# Side-chain swaps in a nanobody against a DUF4911 protein

The surface this nanobody covered was mostly helical, with aromatic and aliphatic side chains bordered by charged ones and a few loops. It belongs to a DUF4911 domain-containing protein from Candidatus Cloacimonadota, and the sequence used may be only one domain. None of these nanobodies was made or assayed, so all structures and effects on binding are predictions.

Target sequence: MKFSIVDSESLADRTERFIIKVPRKELIYLGYILESFEGWCNYTTPNKNEPFLQVDVTPDYLDDFNKLIQALIDWNYEEI

Starting nanobody: QVQLQESGGGLVQAGGSLRLSCAASGRTDSIKLVGWFRQAPGTEREFVAAIIWRDGYTYYADSVKGRFTISIDKAKNTVYLQMNSLKPEDTAVYYCAALTVTPTRDISNYWGQGTQVTVSS

Predicted complex (target, then binder):
């Protein structure tokens, strides 16, 4: 599975919004992984024809989400 | 803390089959995701397949899709990789990995020592 965080933004309510680039055929798989961490984040596909997933993370779970992403990067092959 | 032990590797002719096992012990209730990786000499480690522990949802690298099947026996805390239609390109050391999350939200990766798979032409 290959993905990368391509953008992040702090919202007015301190929610951190991440944009993750992921191949379209893998969007459902990444979404299913994120759902298994109930309550950590909410995700949306802003345009289902594009390879992007929007993930909104509340302040209480931001550190946990970053650790999850780092652990999942260890499962991706290094991006060049 | 989780320990992973792979088994089932060996020598097989092209077109043959092998089944790898990954037995998990320790705090297996913390396991969220289990996967298989492989590494051939002179190459970088490559993702092969993964399964979500709770729901059994699977994901495969394109190079093995349709030939390999990952599965889980929760009663035995064991994950399998059924490898069919093996090719010389599948020759590698295969590693099992687990992503764990404790009730206190500690996230860790654990790896086995690997099992050699050799596919002869």

Numbering runs sequentially along each chain, without an antibody scheme. Each candidate was built on and compared with the current lead, initially the starting nanobody. Every swap was in the binder.

## Y57R

Binder Y57, in CDR2, rested against target I28, Y29 and Y32. Arginine was predicted to be tolerated, and the lead stayed as it was. R57 kept Y32, gave up I28 and Y29, and formed a salt bridge with target E35. The charge pair may have offset the lost packing.

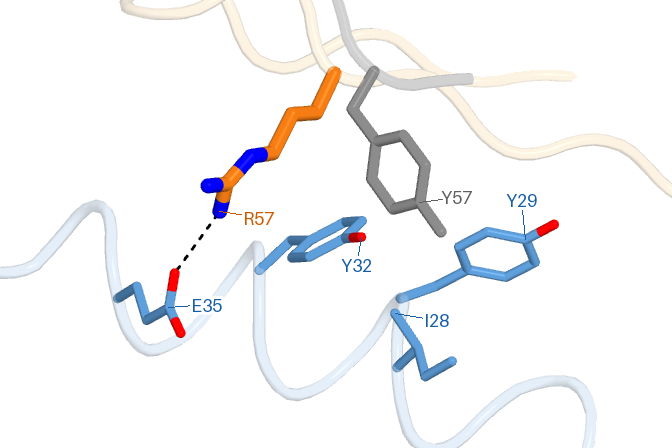
Y57R with target I28, Y29, Y32 and E35; close-ups show the old side chain in gray, the new one in orange and the target in blue. The close-ups each come from a single predicted structure, whose polar contacts are dashed; the description keeps to bonds found in a majority of the models.

## Y57F and V101G

This candidate removed the hydroxyl from that same tyrosine and the side chain from CDR3 V101, which touched target F37 and W40. It ranked better, and both swaps were carried forward. F57 kept the tyrosine's partners, G101 only grazed F37, and binder R54 gained a hydrogen bond to the target E35 backbone. A less polar ring or a more flexible loop could have helped, but neither swap was tried alone.

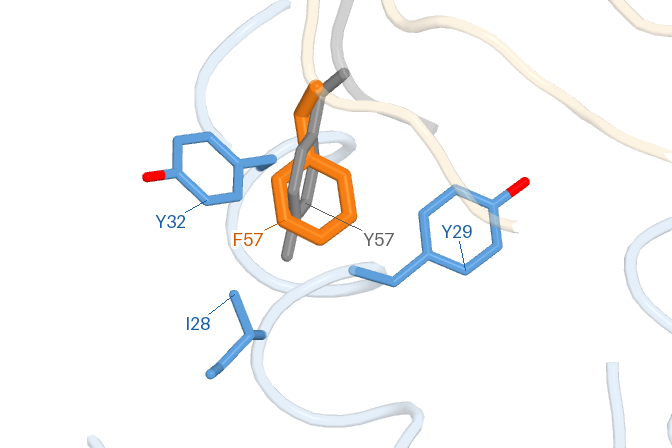
Y57F beside target I28, Y29 and Y32.

## L33W

In CDR1, binder L33 lay against target W75. Tryptophan here was predicted to be severely damaging, and no reliable binding arrangement emerged. There were no new contacts to inspect, though the large indole may simply not have fitted.

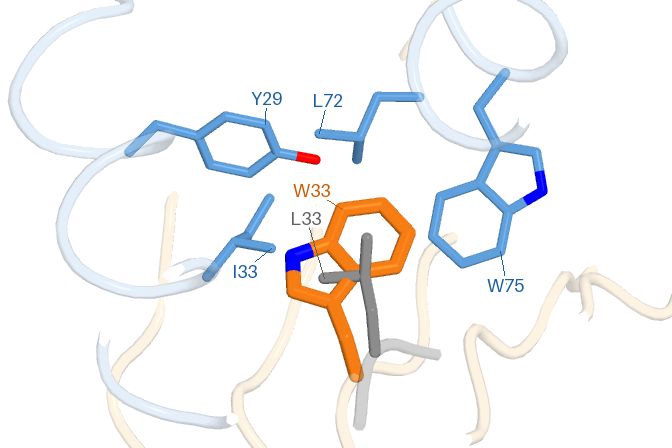
L33W with target Y29, I33, L72 and W75.

## R54H and Y59G

In CDR2, R54 packed on target E35, hydrogen-bonded to its backbone and formed a salt bridge with E38, while Y59 leaned on target Y29. Swapping both ranked worse. H54 made no lasting contact, and G59 hardly reached Y29. Either loss could have been responsible.

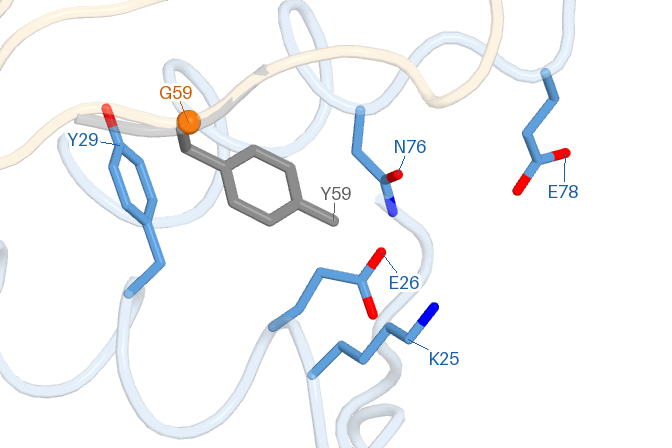
Y59G with target K25, E26, Y29, N76 and E78.

## F57Y and Y59K

Binder F57, against target I28, Y29 and Y32, went back to tyrosine, and Y59, against Y29, became lysine. The candidate ranked far worse and could not be placed on the target with confidence. The starting design had accommodated Y57, so the lysine was the likelier cause, although it was not isolated.

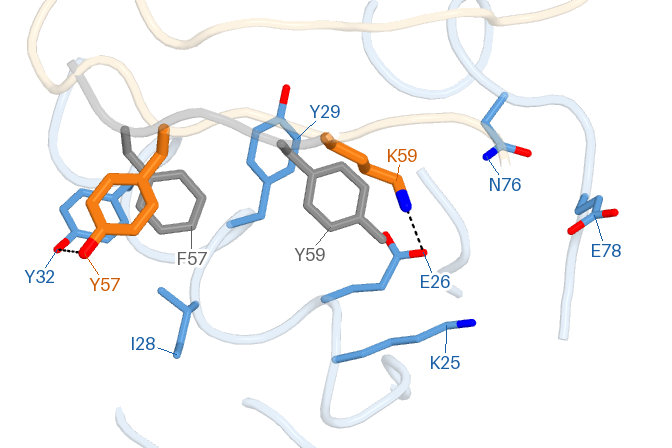
Y59K and F57Y with target K25, E26, I28, Y29, Y32, N76 and E78.

## L99N

CDR3 L99 sat among target L68, L72 and W75. Asparagine was predicted to be highly damaging, leaving the binding geometry uncertain. An amide in such nonpolar surroundings would probably shed water without finding replacement hydrogen bonds.

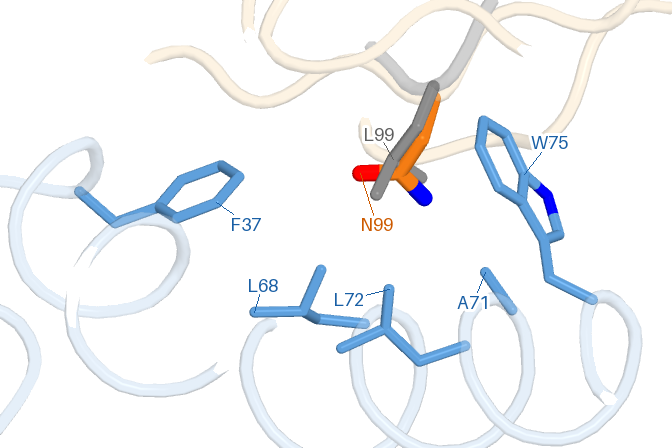
L99N among target F37, L68, A71, L72 and W75.

## R54Q

Here binder R54, with its links to target E35 and E38, was swapped alone. Glutamine was predicted to be tolerated, and the lead was unchanged. Q54 merely brushed target S36, but a close approach between binder D55 and target E35, both negative, also disappeared. That relief may have balanced the loss, or the salt bridge may have been worth little. The result shifted suspicion for the earlier R54H and Y59G pair toward the glycine.

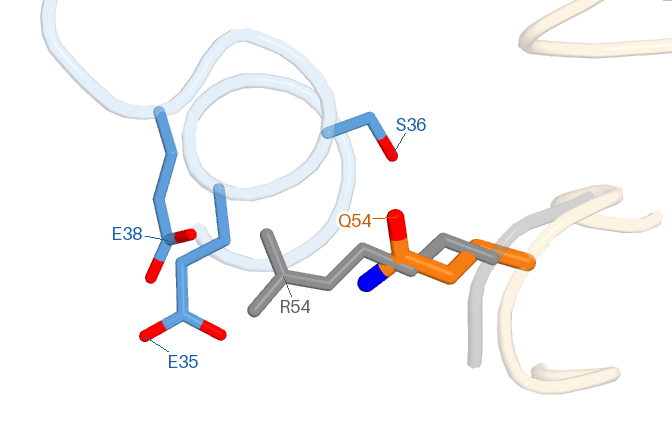
R54Q near target E35, S36 and E38.

## K32V

Binder K32, in CDR1, hydrogen-bonded to the target S36 backbone and touched S36 and F37. Valine was predicted to be advantageous and joined the current lead. V32 kept only F37, and binder T102 now packed on that ring too. A compact nonpolar neighbor plausibly suited the phenylalanine better than a flexible, charged one, even at the price of a hydrogen bond.

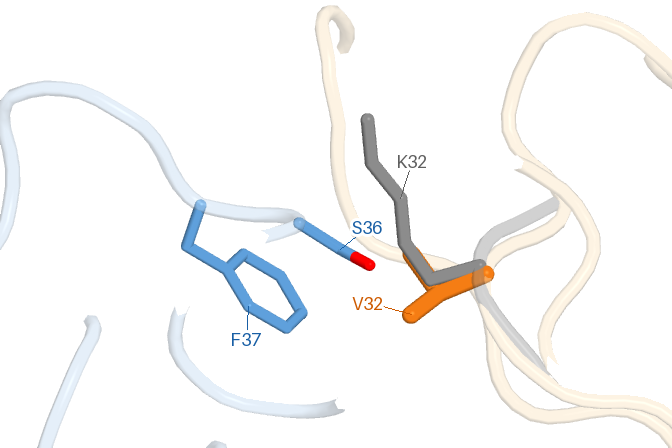
K32V beside target S36 and F37.

## F57L

This swap put leucine where the binder's F57 ring met target I28, Y29 and Y32. It ranked worse. L57 reached the same residues, although binder A50 lost touch with Y29. The contacts explained little, but a flat ring may fit the tyrosines better than a branched chain that also lacks arginine's compensating salt bridge.

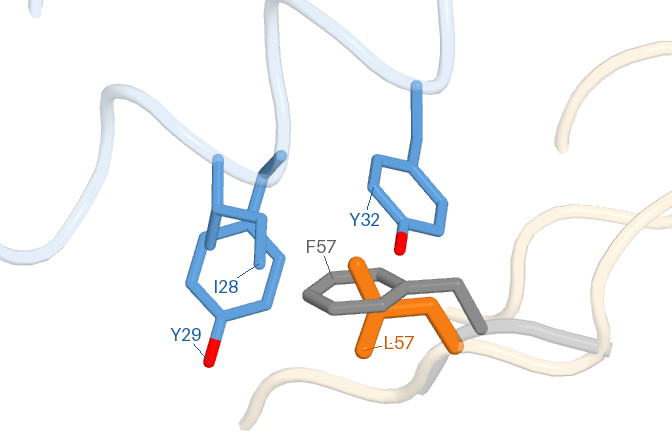
F57L against target I28, Y29 and Y32.

## L33V

Binder L33, still on target W75, was shortened to valine. The change was predicted to be damaging. V33 retained W75, but nearby packing shifted, with binder I52 trading target I33 for Y29. Valine probably filled the space less well than leucine.

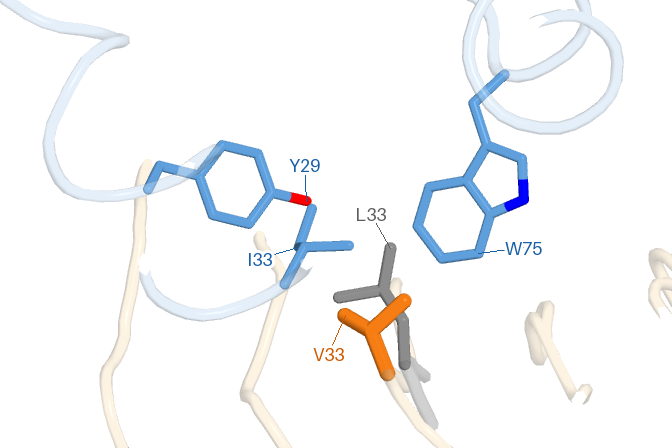
L33V with target Y29, I33 and W75.

## I107V

CDR3 I107 touched target W40, D64, K67 and L68. With valine there, the candidate ranked better and became the current lead. V107 let go of D64 and kept the rest, while binder L99 regained a contact with L68 that had lapsed. Removing a methyl group may have let the loop settle more comfortably on the helix.

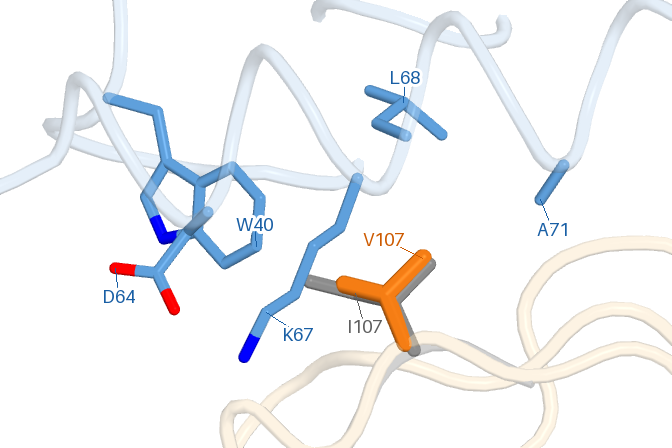
I107V with target W40, D64, K67, L68 and A71.

## L33G and Y59F

Binder L33 packed on target W75, and in this lead Y59 touched target E26 and Y29 and hydrogen-bonded to E26. Glycine and phenylalanine together ranked far worse. G33 scarcely met W75, and F59 kept only Y29. Binder I52, L99 and N109 also lost their respective contacts with target Y32, L72 and D74. A cavity at position 33 could have loosened the interface, but the missing hydroxyl may have contributed.

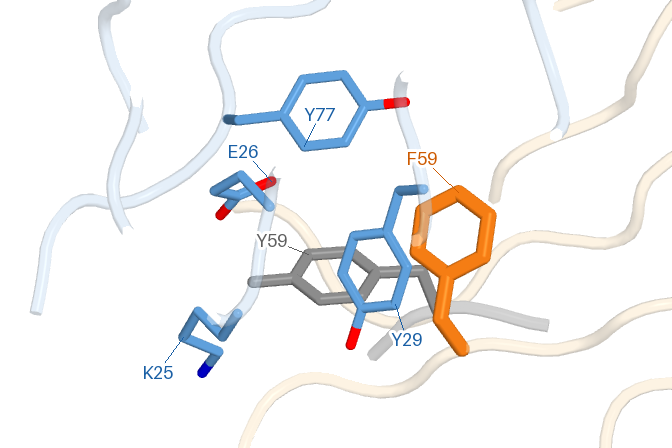
Y59F near target K25, E26, Y29 and Y77.

## L33K

Lysine was next to replace the binder leucine against target W75. It ranked worse. K33 touched target Y29, I33 and W75 and hydrogen-bonded to Y29, while binder I52 lost I33 and L99 lost L72. The added contacts apparently did not pay for a charge in a nonpolar site and the disturbed packing around it.

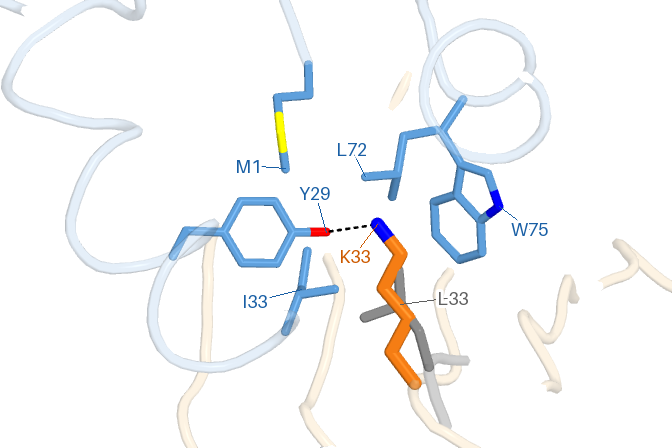
L33K with target M1, Y29, I33, L72 and W75.

## N109R

CDR3 N109 packed on target A71 and hydrogen-bonded to its backbone and to D74 and W75. Arginine was predicted to be damaging. R109 lay against D74 and W75 and bonded to the D74 backbone without forming a salt bridge, and binder L99 lost target L68. The short amide seemed better matched to these closely spaced partners.

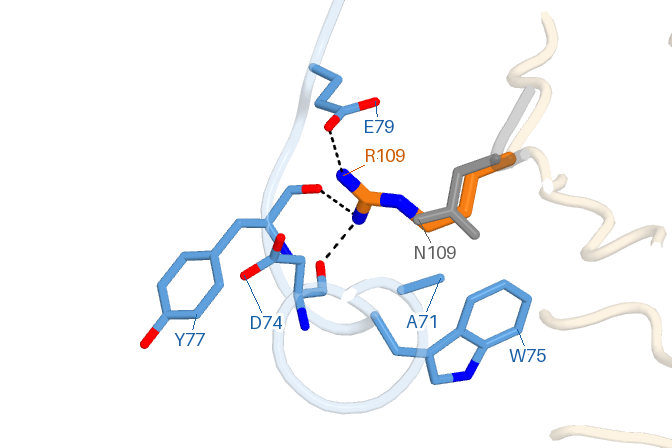
N109R with target A71, D74, W75, Y77 and E79.

## I52V

Binder I52, in CDR2, touched target Y32 and I33. The valine candidate ranked about level with the current lead and was not kept. V52 held only Y32, but binder L33 picked up I33, perhaps covering for the missing methyl group.

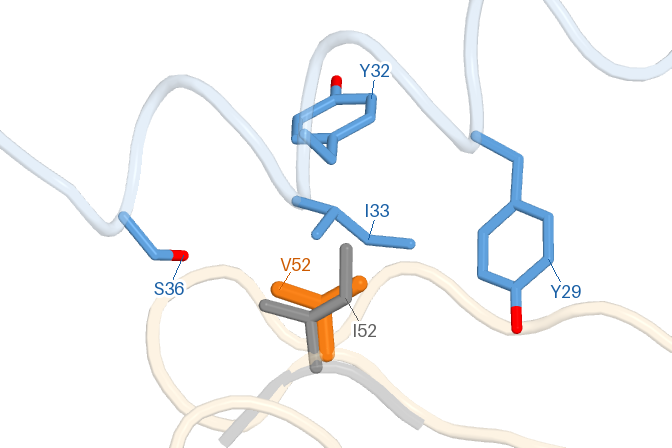
I52V with target Y29, Y32, I33 and S36.

## Y59S and N109R

This candidate changed both binder Y59, on target E26 and Y29, and N109, bonded to target A71, D74 and W75. The pair was predicted to be strongly damaging. S59 kept only Y29, while R109 touched W75 and bonded to the D74 backbone. Framework R45 and F47 newly reached target I80 and N76, and binder L99 again lost L68. Since N109R alone had cost less, the serine probably added to the damage.

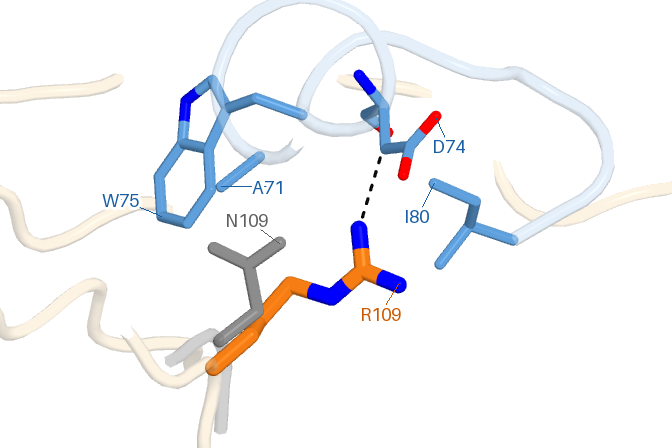
N109R with target A71, D74, W75 and I80.

## L99K and T102W

In CDR3, L99 touched target L68, L72 and W75, and T102 touched target F37. With lysine and tryptophan in their places, the candidate ranked far worse and yielded no trustworthy model of the complex. Burying a charge at position 99 would fit the asparagine result, although the bulky W102 could also have interfered.

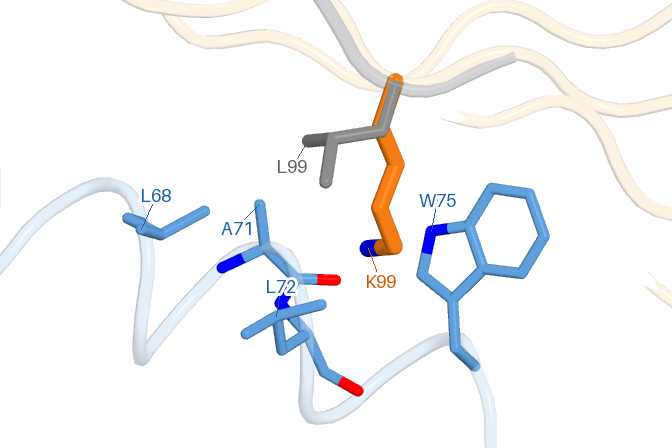
L99K, with the variant laid onto the earlier design's pose, among target L68, A71, L72 and W75.

## Y59H

Histidine replaced binder Y59, which packed on target E26 and Y29 and hydrogen-bonded to E26. The swap was predicted to be tolerated, leaving the lead in place. H59 touched both residues without the hydrogen bond, suggesting that a ring covering them mattered more than the bond itself.

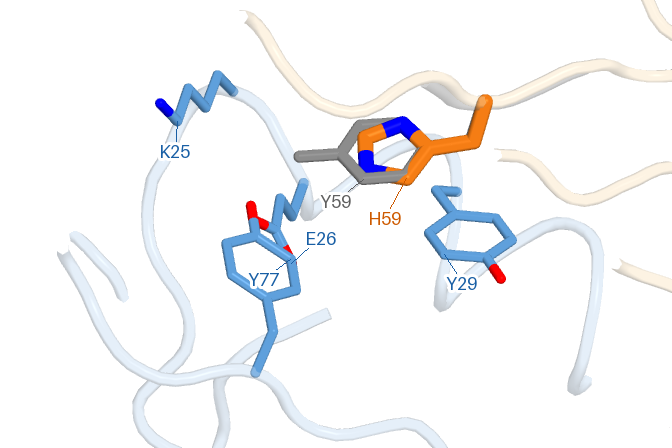
Y59H beside target K25, E26, Y29 and Y77.

## The resulting design

The best design carried K32V, Y57F, V101G and I107V. It ranked far better than the starting nanobody, and its interface was predicted with confidence.

Final sequence: QVQLQESGGGLVQAGGSLRLSCAASGRTDSIVLVGWFRQAPGTEREFVAAIIWRDGFTYYADSVKGRFTISIDKAKNTVYLQMNSLKPEDTAVYYCAALTGTPTRDVSNYWGQGTQVTVSS

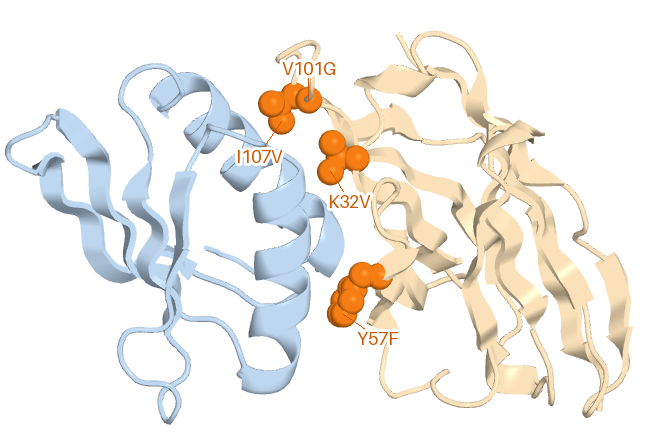
The whole final complex, with the target in pale blue, the binder in pale orange and side chains that differ from the start as orange spheres.

## What this target wants from a binder

The predictions favored well-fitted nonpolar packing around target W75, L72 and L68. Binder L33 and L99 supplied it, with A97 and framework F37 also against W75. Every candidate that replaced either leucine ranked worse. Larger, smaller and charged side chains all fared poorly at position 33, as did a polar one at 99. Beside this patch, binder N109 was preferred to arginine for hydrogen bonding to target A71, D74 and W75.

Along target E26, I28, Y29 and Y32, the models favored rings. Phenylalanine outranked leucine at binder position 57, although arginine matched tyrosine there while reaching E35. Tyrosine and histidine both served at 59. Glycine, serine, lysine and phenylalanine at that position appeared only in poorly ranked pairs, so the case against them was weaker.

Compact valines were favored at binder 32, against target F37, and at 107, against W40, K67 and L68. Glycine at 101 was supported only alongside F57. Binder position 52 accepted valine, and 54 gave up its salt bridge without a net predicted cost. Overall, the predictions favored preserving the close nonpolar fit, and avoiding bulk, cavities or buried charge near target W75, over adding polar contacts.